A leucine on a helix, with an arginine and a lysine one turn away, marks this site on the target, an Alphaproteobacteria protein with a beta-lactamase hydrolase-like protein phosphatase-like domain. All structures and binding effects described here were predicted, and none were measured.

Target sequence: MQDTVEINDRFTVAKFAPDAEQVRRAAREGFRSIINMQTGNEEKKLGMQPEEEGIVAGEAGLTYLHYPVDADQLSDALVDLFRRKALELPSPVLAHCASGKRASAMVMMHVACEEGMGGDTVIAKAEEMGFECDTPELEKFVKDYVSNRNDRG

Starting minibinder, 72 residues: MLLVEYTAKSGADVRLELGENGSIAVYRRDGTPIPMIELTKEELRRDGTEVMRLYLTPEEIAEVVRRALERA

Predicted starting complex, target first:
């Protein structure tokens, strides 16, 4: 599948919102789980509703998580919960939103905390992989979240 | 244990259930809800309000609270 970026051996981020055939293709390519991070309001613009995607994913044998992300409404608690639920998913996991920016931010915060990356390192790696935060506010949130969890070493 | 259940004016099914592990049902405008996330009791107590905002409008959250208080 083109326009995906493998973050590590567990998580891949799609730079697009998959249609039904692309969800089925993810299962055939060996993904075990899919995370949809689109909010309810944006699905009207981009095709499948999260419930429809969940049905298609389940029929294809994927574990499905709908965890909507609004970058203007993020909090440490919401990222902490995301990380706990992500650990429960069978890997490899395909994560997506509309364009990949929200999904990459969430996945990179998770991976950085699991691997001990610093905040500046996670931003640099995201840019190297072709993901840039939409706003300075999101970039600062990502750096702060990671730094606060990895300050002790 | 079912704590709250109703259908919003939008047609969304709204359910909050407390099982052994806690759960929040994902809401559909026109059909059967599919649970999209499950919470432990501690996660529900700590994060429940923020989690509801992921899936519910402010009006729907207010109605969930109102109905939960009537049950108590």
């Amino acid at each position: 599948m083109q326009d995906t970026v493998e973050i590590n051996d567990r998580f891949t981020v799609a730079k697009f919102a998959p249609d039904a055939e692309q969800v089925r293709r993810a299962a055939r390519e060996g993904f075990r789980s899919i995370i949809n991070m689109q909010t309810g309001n944006e699905e009207k613009k981009l095709g499948m509703q999260p419930e429809e995607e969940g049905i298609v994913a389940g029929e294809a044998g994927l574990t499905y998580l709908h965890y909507p992300v609004d970058a203007d409404q993020l909090s440490d608690a919401l990222v902490d919960l995301f990380r706990r639920k992500a650990l429960e998913l069978p890997s490899p996991v395909l994560a997506h939103c509309a364009s990949g920016k929200r999904a990459s931010a969430m996945v990179m915060m998770h991976v950085a905390c699991e691997e001990g990356m610093g905040g500046d390192t996670v931003i640099a790696k995201a840019e190297e992989m072709g993901f840039e935060c939409d706003t300075p506010e999101l970039e600062k949130f990502v750096k702060d979240y990671v730094s606060n969890r990895n300050d002790r070493g | 244990m079912l704590l709250v259940e109703y259908t919003a004016k939008s047609g969304a099914d709204v359910r909050l259930e407390l099982g052994e592990n806690g759960s929040i049902a994902v809401y559909r405008r026109d059909g059967t809800p599919i649970p999209m996330i499950e919470l432990t009791k501690e996660e529900l107590r700590r994060d429940g309000t923020e989690v509801m905002r992921l899936y519910l409008t402010p009006e729907e959250i207010a109605e969930v609270v109102r109905r939960a208080l009537e049950r108590a």

The binder met the target through its fourth strand, first helix and nearby loops. Each variant was made from the best design so far, called the template, and replacements were carried forward only where stated.

## Variant 1: R28L

Binder Arg28, in a loop, rested against target Glu51. When introduced into this binder, R28L was predicted to impair binding. No reliable bound model emerged, perhaps because leucine cannot complement the glutamate's negative charge.

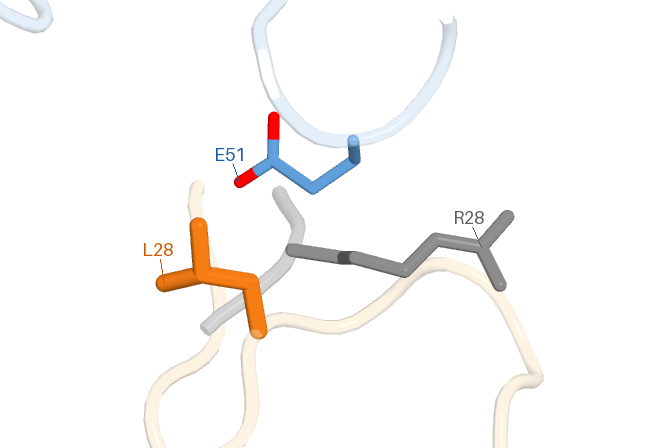
R28L overlaid on the template's pose near target Glu51, with the old side chain gray, the new one orange and target residues blue. These views use one predicted model apiece and draw its polar contacts as dashes; the discussion ignores those that don't recur across predictions.

## Variant 2: M36F

On the binder's strand, Met36 grazed target Leu65 and His66. With M36F, the binder was expected to bind less tightly. Its placement became uncertain, suggesting that a rigid ring fitted poorly where flexible methionine had sat.

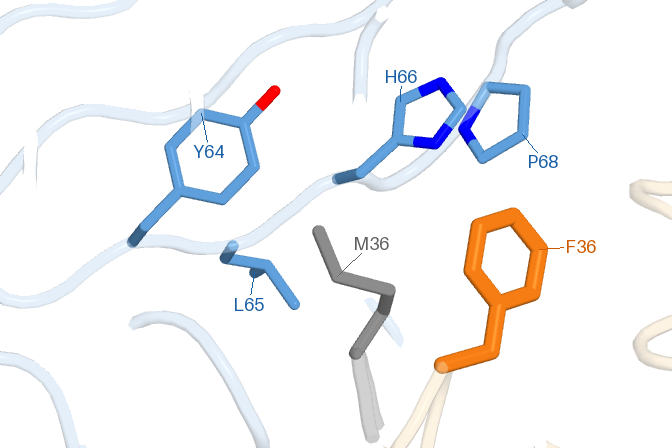
M36F overlaid on the template's pose, with target Tyr64, Leu65, His66 and Pro68.

## Variant 3: E50L

Glu50, on the binder's helix, hydrogen-bonded to target Ser75 and touched Leu78. Relative to the template, E50L made a roughly equivalent predicted binder. Leucine lay against target Ala77, Leu78 and Leu81, while binder Leu54 lost target Pro68. The added nonpolar contact may only have balanced this loss and the missing hydrogen bond.

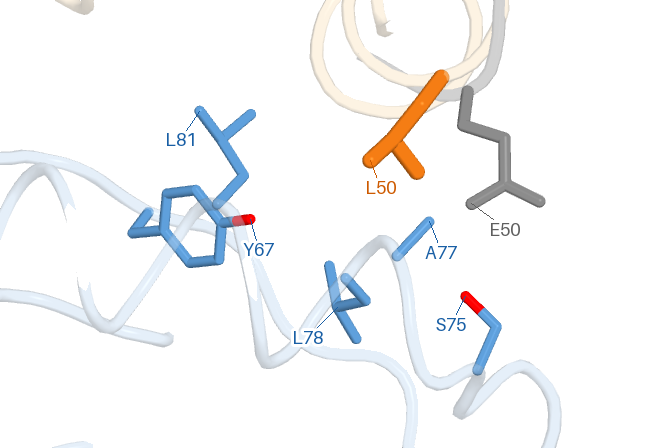
E50L with target Ser75, Ala77, Leu78 and Leu81.

## Variant 4: L54Q

Binder Leu54, in the loop after the helix, contacted target Tyr67, Pro68 and Leu78. Introducing L54Q was predicted to improve binding greatly, and this variant became the template.

Glutamine sat against target Thr39 and Pro68. Binder Thr32, Pro33 and Ile34 gained contacts with target Glu51, Ile55 and Tyr64, respectively, although binder Tyr55 lost its hydrogen bond to the target His66 backbone. A polar side chain near the threonine may have let the whole binder settle more favorably.

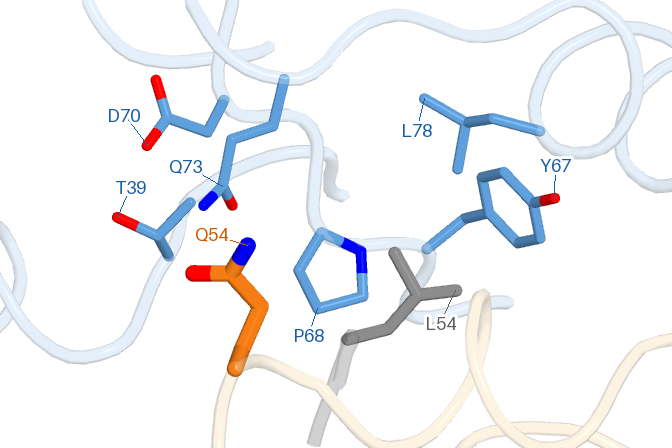
L54Q with target Thr39, Tyr67, Pro68 and Leu78.

## Variant 5: D30S+Q54L

Binder loop residue Asp30 had no lasting target contact, while Gln54 touched target Thr39 and Pro68. With D30S+Q54L, the binder was expected to bind much less tightly. Ser30 also lacked a steady partner, Leu54 resumed its old contacts, and binder Met36 lost its backbone hydrogen bond with target His66. Given variant 4, the return to leucine was the likely cause.

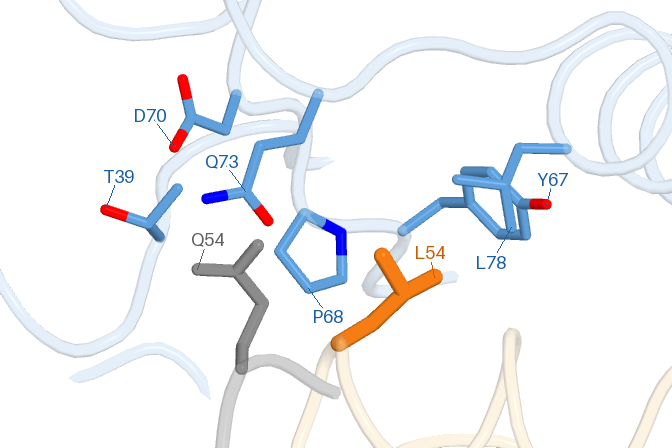
Q54L with target Thr39, Tyr67, Pro68 and Leu78.

## Variant 6: V51S

Val51, on the binder's helix, only brushed target Leu81. Relative to the template, V51S made a far poorer predicted binder. No dependable complex was found. So slight a contact hardly explains this, though valine may have supported the binder's own packing.

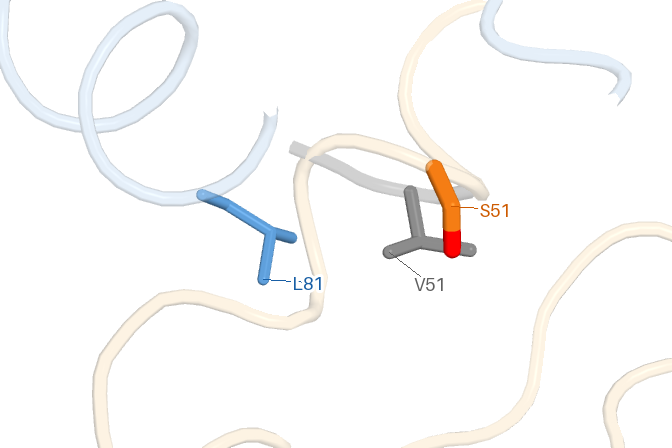
V51S with target Leu81.

## Variant 7: E50L

In the Gln54 template, binder Glu50 hydrogen-bonded to target Ser75 and touched Ala77 and Leu78. Introduced here, E50L was predicted to improve binding, and it was carried forward. Leucine gave up the hydrogen bond but kept both nonpolar partners, which probably suited it better than a carboxylate. The contrast with variant 3 suggests that the benefit depended on how Gln54 seated the binder.

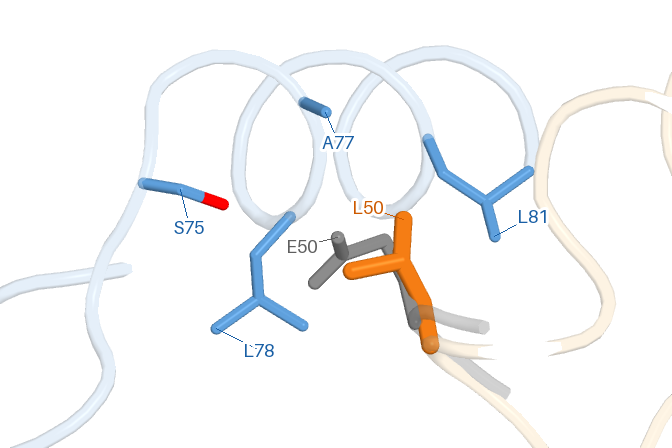
E50L with target Ser75, Ala77, Leu78 and Leu81.

## Variant 8: M36V

Binder Met36 now formed a backbone-to-backbone hydrogen bond with target His66 and lay against His66 and Pro68. With M36V, the binder was expected to bind much less tightly. Valine kept the His66 interactions but missed Pro68, and binder Ile34 lost target Tyr64. Taken with M36F, this suggests that the position needed both reach and flexibility.

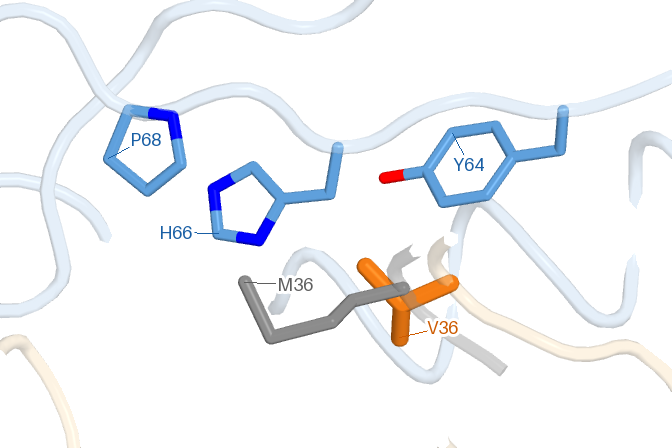
M36V with target Tyr64, His66 and Pro68.

## Variant 9: E43R

Glu43, on the binder's helix, formed salt bridges with target Arg84 and Lys85, touched Leu81 and lay near the like-charged Glu88. Relative to the template, E43R made a far poorer predicted binder. It could not be placed with confidence, plausibly because attraction to the two basic residues had turned into repulsion.

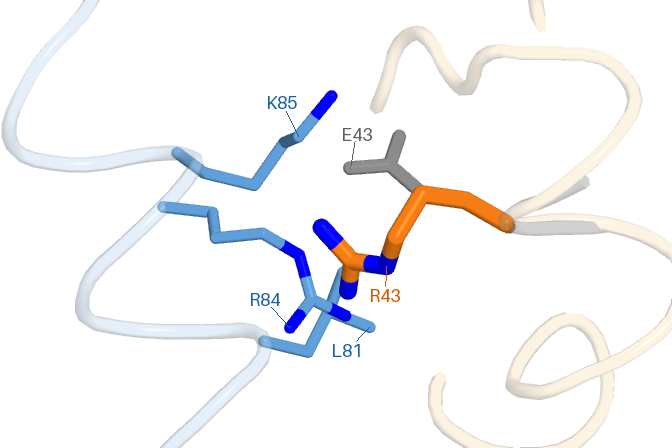
E43R overlaid on the template's pose, with target Leu81, Arg84 and Lys85.

## Variant 10: I34F

Binder Ile34, in the loop before the strand, nestled against target Gly54, Ile55 and Tyr64. Introducing I34F was predicted to impair binding. The ring exchanged Tyr64 for target Gly58, and binder Leu39 lost target Leu81. Glycines leave shallow hollows on a helix, and isoleucine apparently fitted this one better.

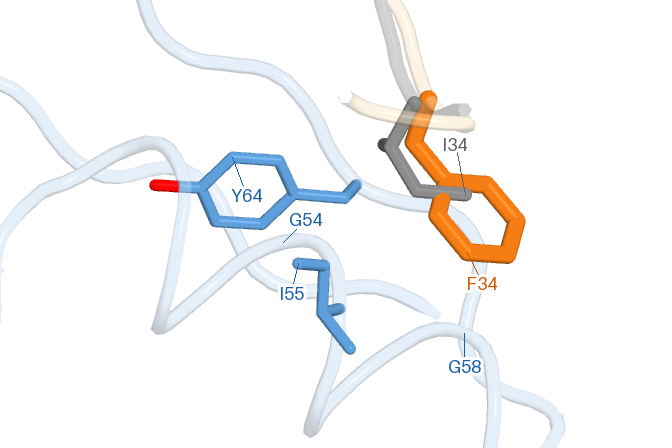
I34F with target Gly54, Ile55, Gly58 and Tyr64.

## Variant 11: D47T

Asp47, on the binder's helix, formed a salt bridge with target Arg84 and touched Leu81. With D47T, the binder was expected to bind much less tightly. No convincing bound arrangement remained. Losing the charge was the likely reason, and threonine's branching also suits helices poorly.

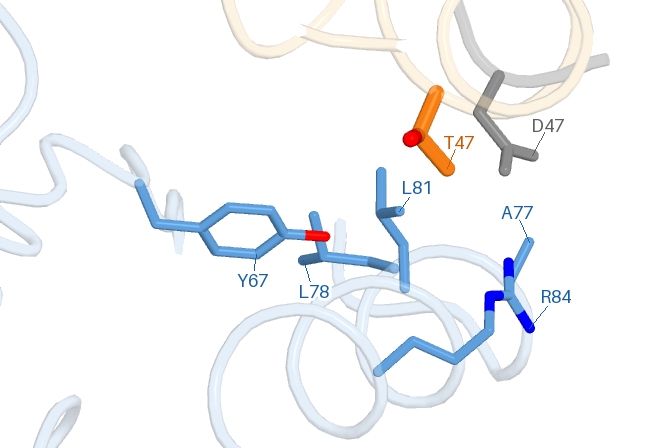
D47T with target Leu78, Leu81 and Arg84.

## Variant 12: E43L

Binder Glu43 still paired with target Arg84 and Lys85 beside Leu81. Relative to the template, E43L made a far poorer predicted binder. The model gave no trustworthy placement. Since both neutral and positive replacements fared badly, the negative charge itself probably mattered.

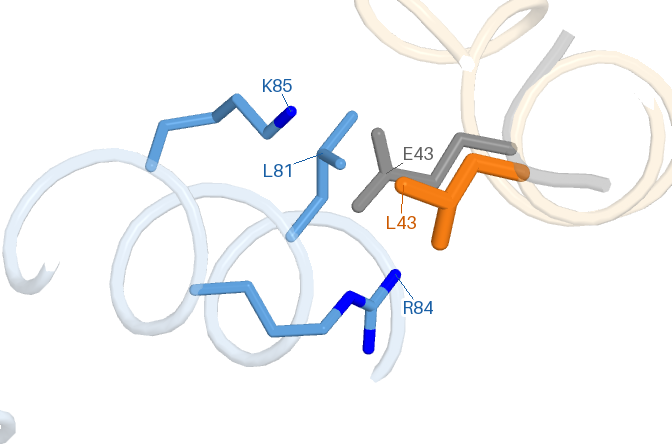
E43L overlaid on the template's pose, with target Leu81, Arg84 and Lys85.

## Variant 13: R29A+Y55I

In the binder's loops, Arg29 formed salt bridges with the target's own Glu43 and Glu51, and Tyr55 hydrogen-bonded to that same Glu43. Introducing R29A+Y55I was predicted to impair binding. Neither new residue held a target contact, and binder Leu39 lost target Leu81. The missing polar interactions may explain the result, but the two effects could not be separated.

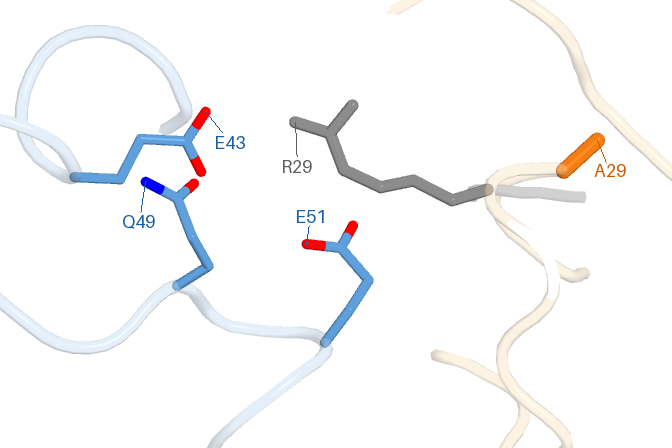
R29A with target Glu43, Gln49 and Glu51.

## Variant 14: I34K+R53M

Binder Ile34 touched target Gly54, Ile55 and Tyr64, while Arg53, on the binder's helix, hydrogen-bonded to the target Gln73 backbone. With I34K+R53M, the binder was expected to bind much less tightly. The complex was poorly defined. A charge in a nonpolar hollow, the loss of a hydrogen bond donor, or both could have been responsible.

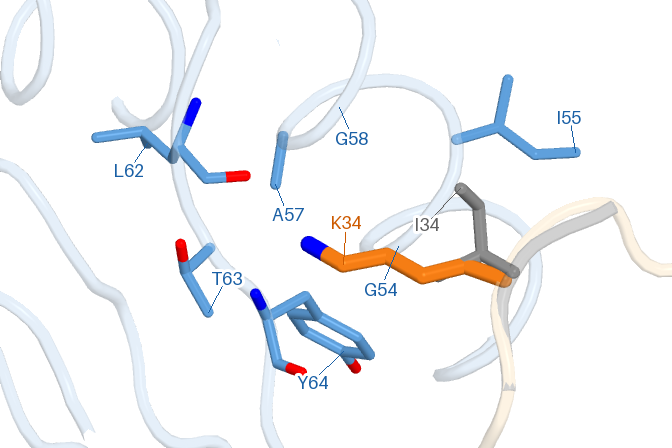
I34K overlaid on the template's pose, with target Gly54, Ile55, Gly58 and Tyr64.

## Variant 15: P33A

Binder loop residue Pro33 leaned on target Ile55. Relative to the template, P33A made an about equivalent predicted binder. Alanine dropped that contact while binder Thr32 picked up target Glu51, possibly in compensation.

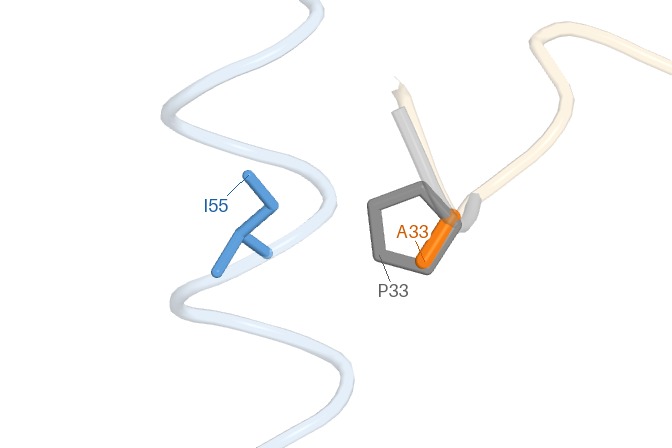
P33A with target Ile55.

## Variant 16: R29G+T32N

In the same binder loop, Arg29 paired with target Glu43 and Glu51, and Thr32 skimmed target Glu51 and Ile55. Introducing R29G+T32N was predicted to improve binding, and both replacements entered the template.

Gly29 lost the salt bridges, and Asn32 took over the Ile55 contact from binder Pro33. Glycine and asparagine tolerate unusual backbone angles and may have eased the loop, although neither was tested alone. Arg29's salt bridges appeared dispensable in this setting.

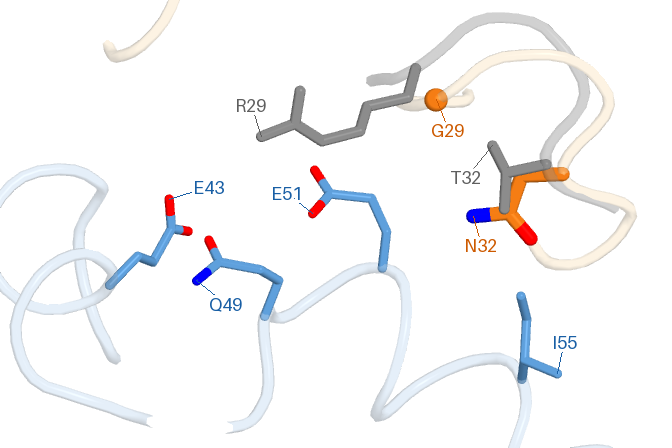
R29G+T32N with target Glu43, Gln49, Glu51 and Ile55.

## Variant 17: I34L+Q54S

Binder Ile34 contacted target Gly54, Ile55 and Tyr64, and binder Gln54 met target Thr39 and Pro68. With I34L+Q54S, the binder was expected to bind much less tightly. On the target, Leu34 reached only Gly58 and Ser54 only Pro68, which binder Met36 no longer touched. Altered branching at one position and shorter reach at the other may both have contributed.

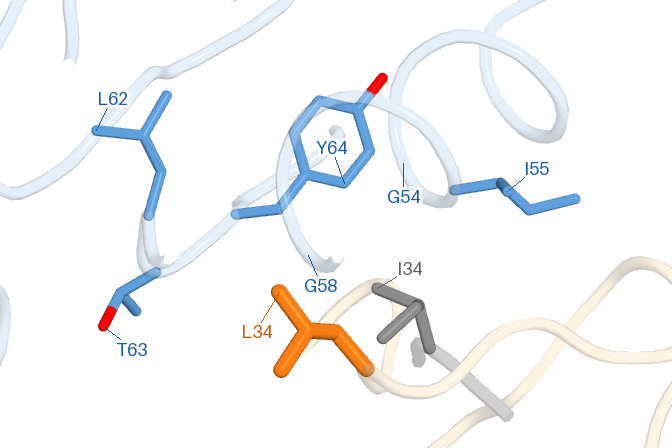
I34L with target Gly54, Ile55, Gly58 and Tyr64.

## Variant 18: P35S

Binder Pro35, just before the strand, made only glancing contact with target Tyr64. Relative to the template, P35S made a far poorer predicted binder. Serine had no stable contact, and binder Met36 lost target Pro68. Proline's rigidity may have held its neighbors in position.

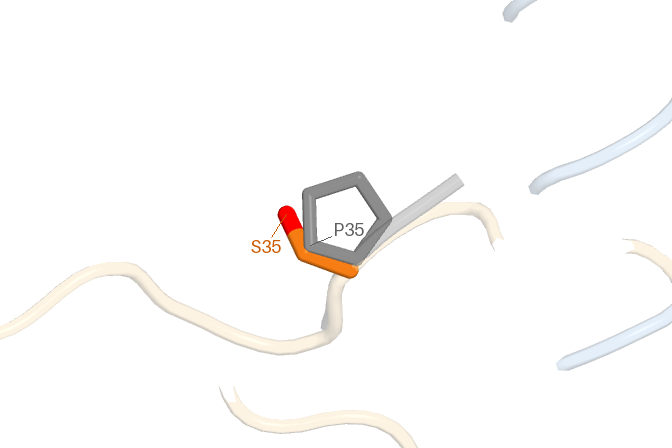
P35S, with no target residue near enough to be drawn.

## What the predictions favor

The best design was variant 16, which carried R29G+T32N+E50L+L54Q and was predicted to bind far better than the starting design, with a confidently modelled interface.

Final sequence: MLLVEYTAKSGADVRLELGENGSIAVYRGDGNPIPMIELTKEELRRDGTLVMRQYLTPEEIAEVVRRALERA

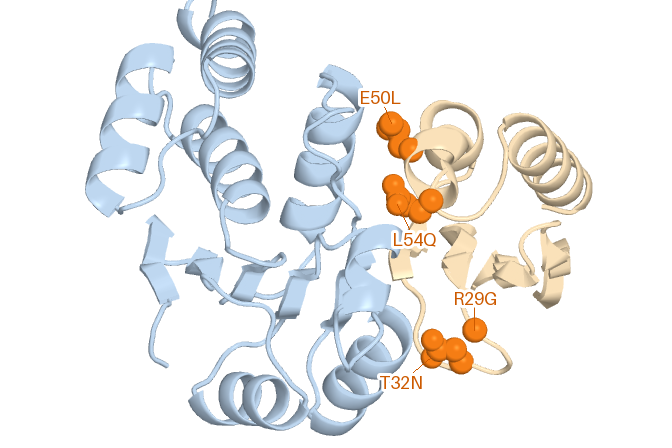
The final complex, with the target pale blue, the binder pale orange and side chains that differ from the start as orange spheres.

The predictions favor acidic residues at binder positions 43 and 47, facing the target's Arg84 and Lys85 patch. They favor glutamine at binder position 54, against target Thr39 and Pro68, and with it leucine at 50, against target Ala77 and Leu78. Binder position 36 suits a long, flexible methionine beside target His66 and Pro68, position 34 an isoleucine among target Gly54, Ile55 and Tyr64, and position 28 an arginine opposite target Glu51. The binder loop from 29 to 33 allows more freedom, with Gly29 and Asn32 favored as a pair.

On the binder, the predictions argue against removing the charges at 28, 43 or 47, placing aromatic rings at 34 or 36, shortening 36, or restoring leucine at 54. They also disfavor serine in place of Pro35 or Val51, two residues that seemed to matter despite scarcely meeting the target.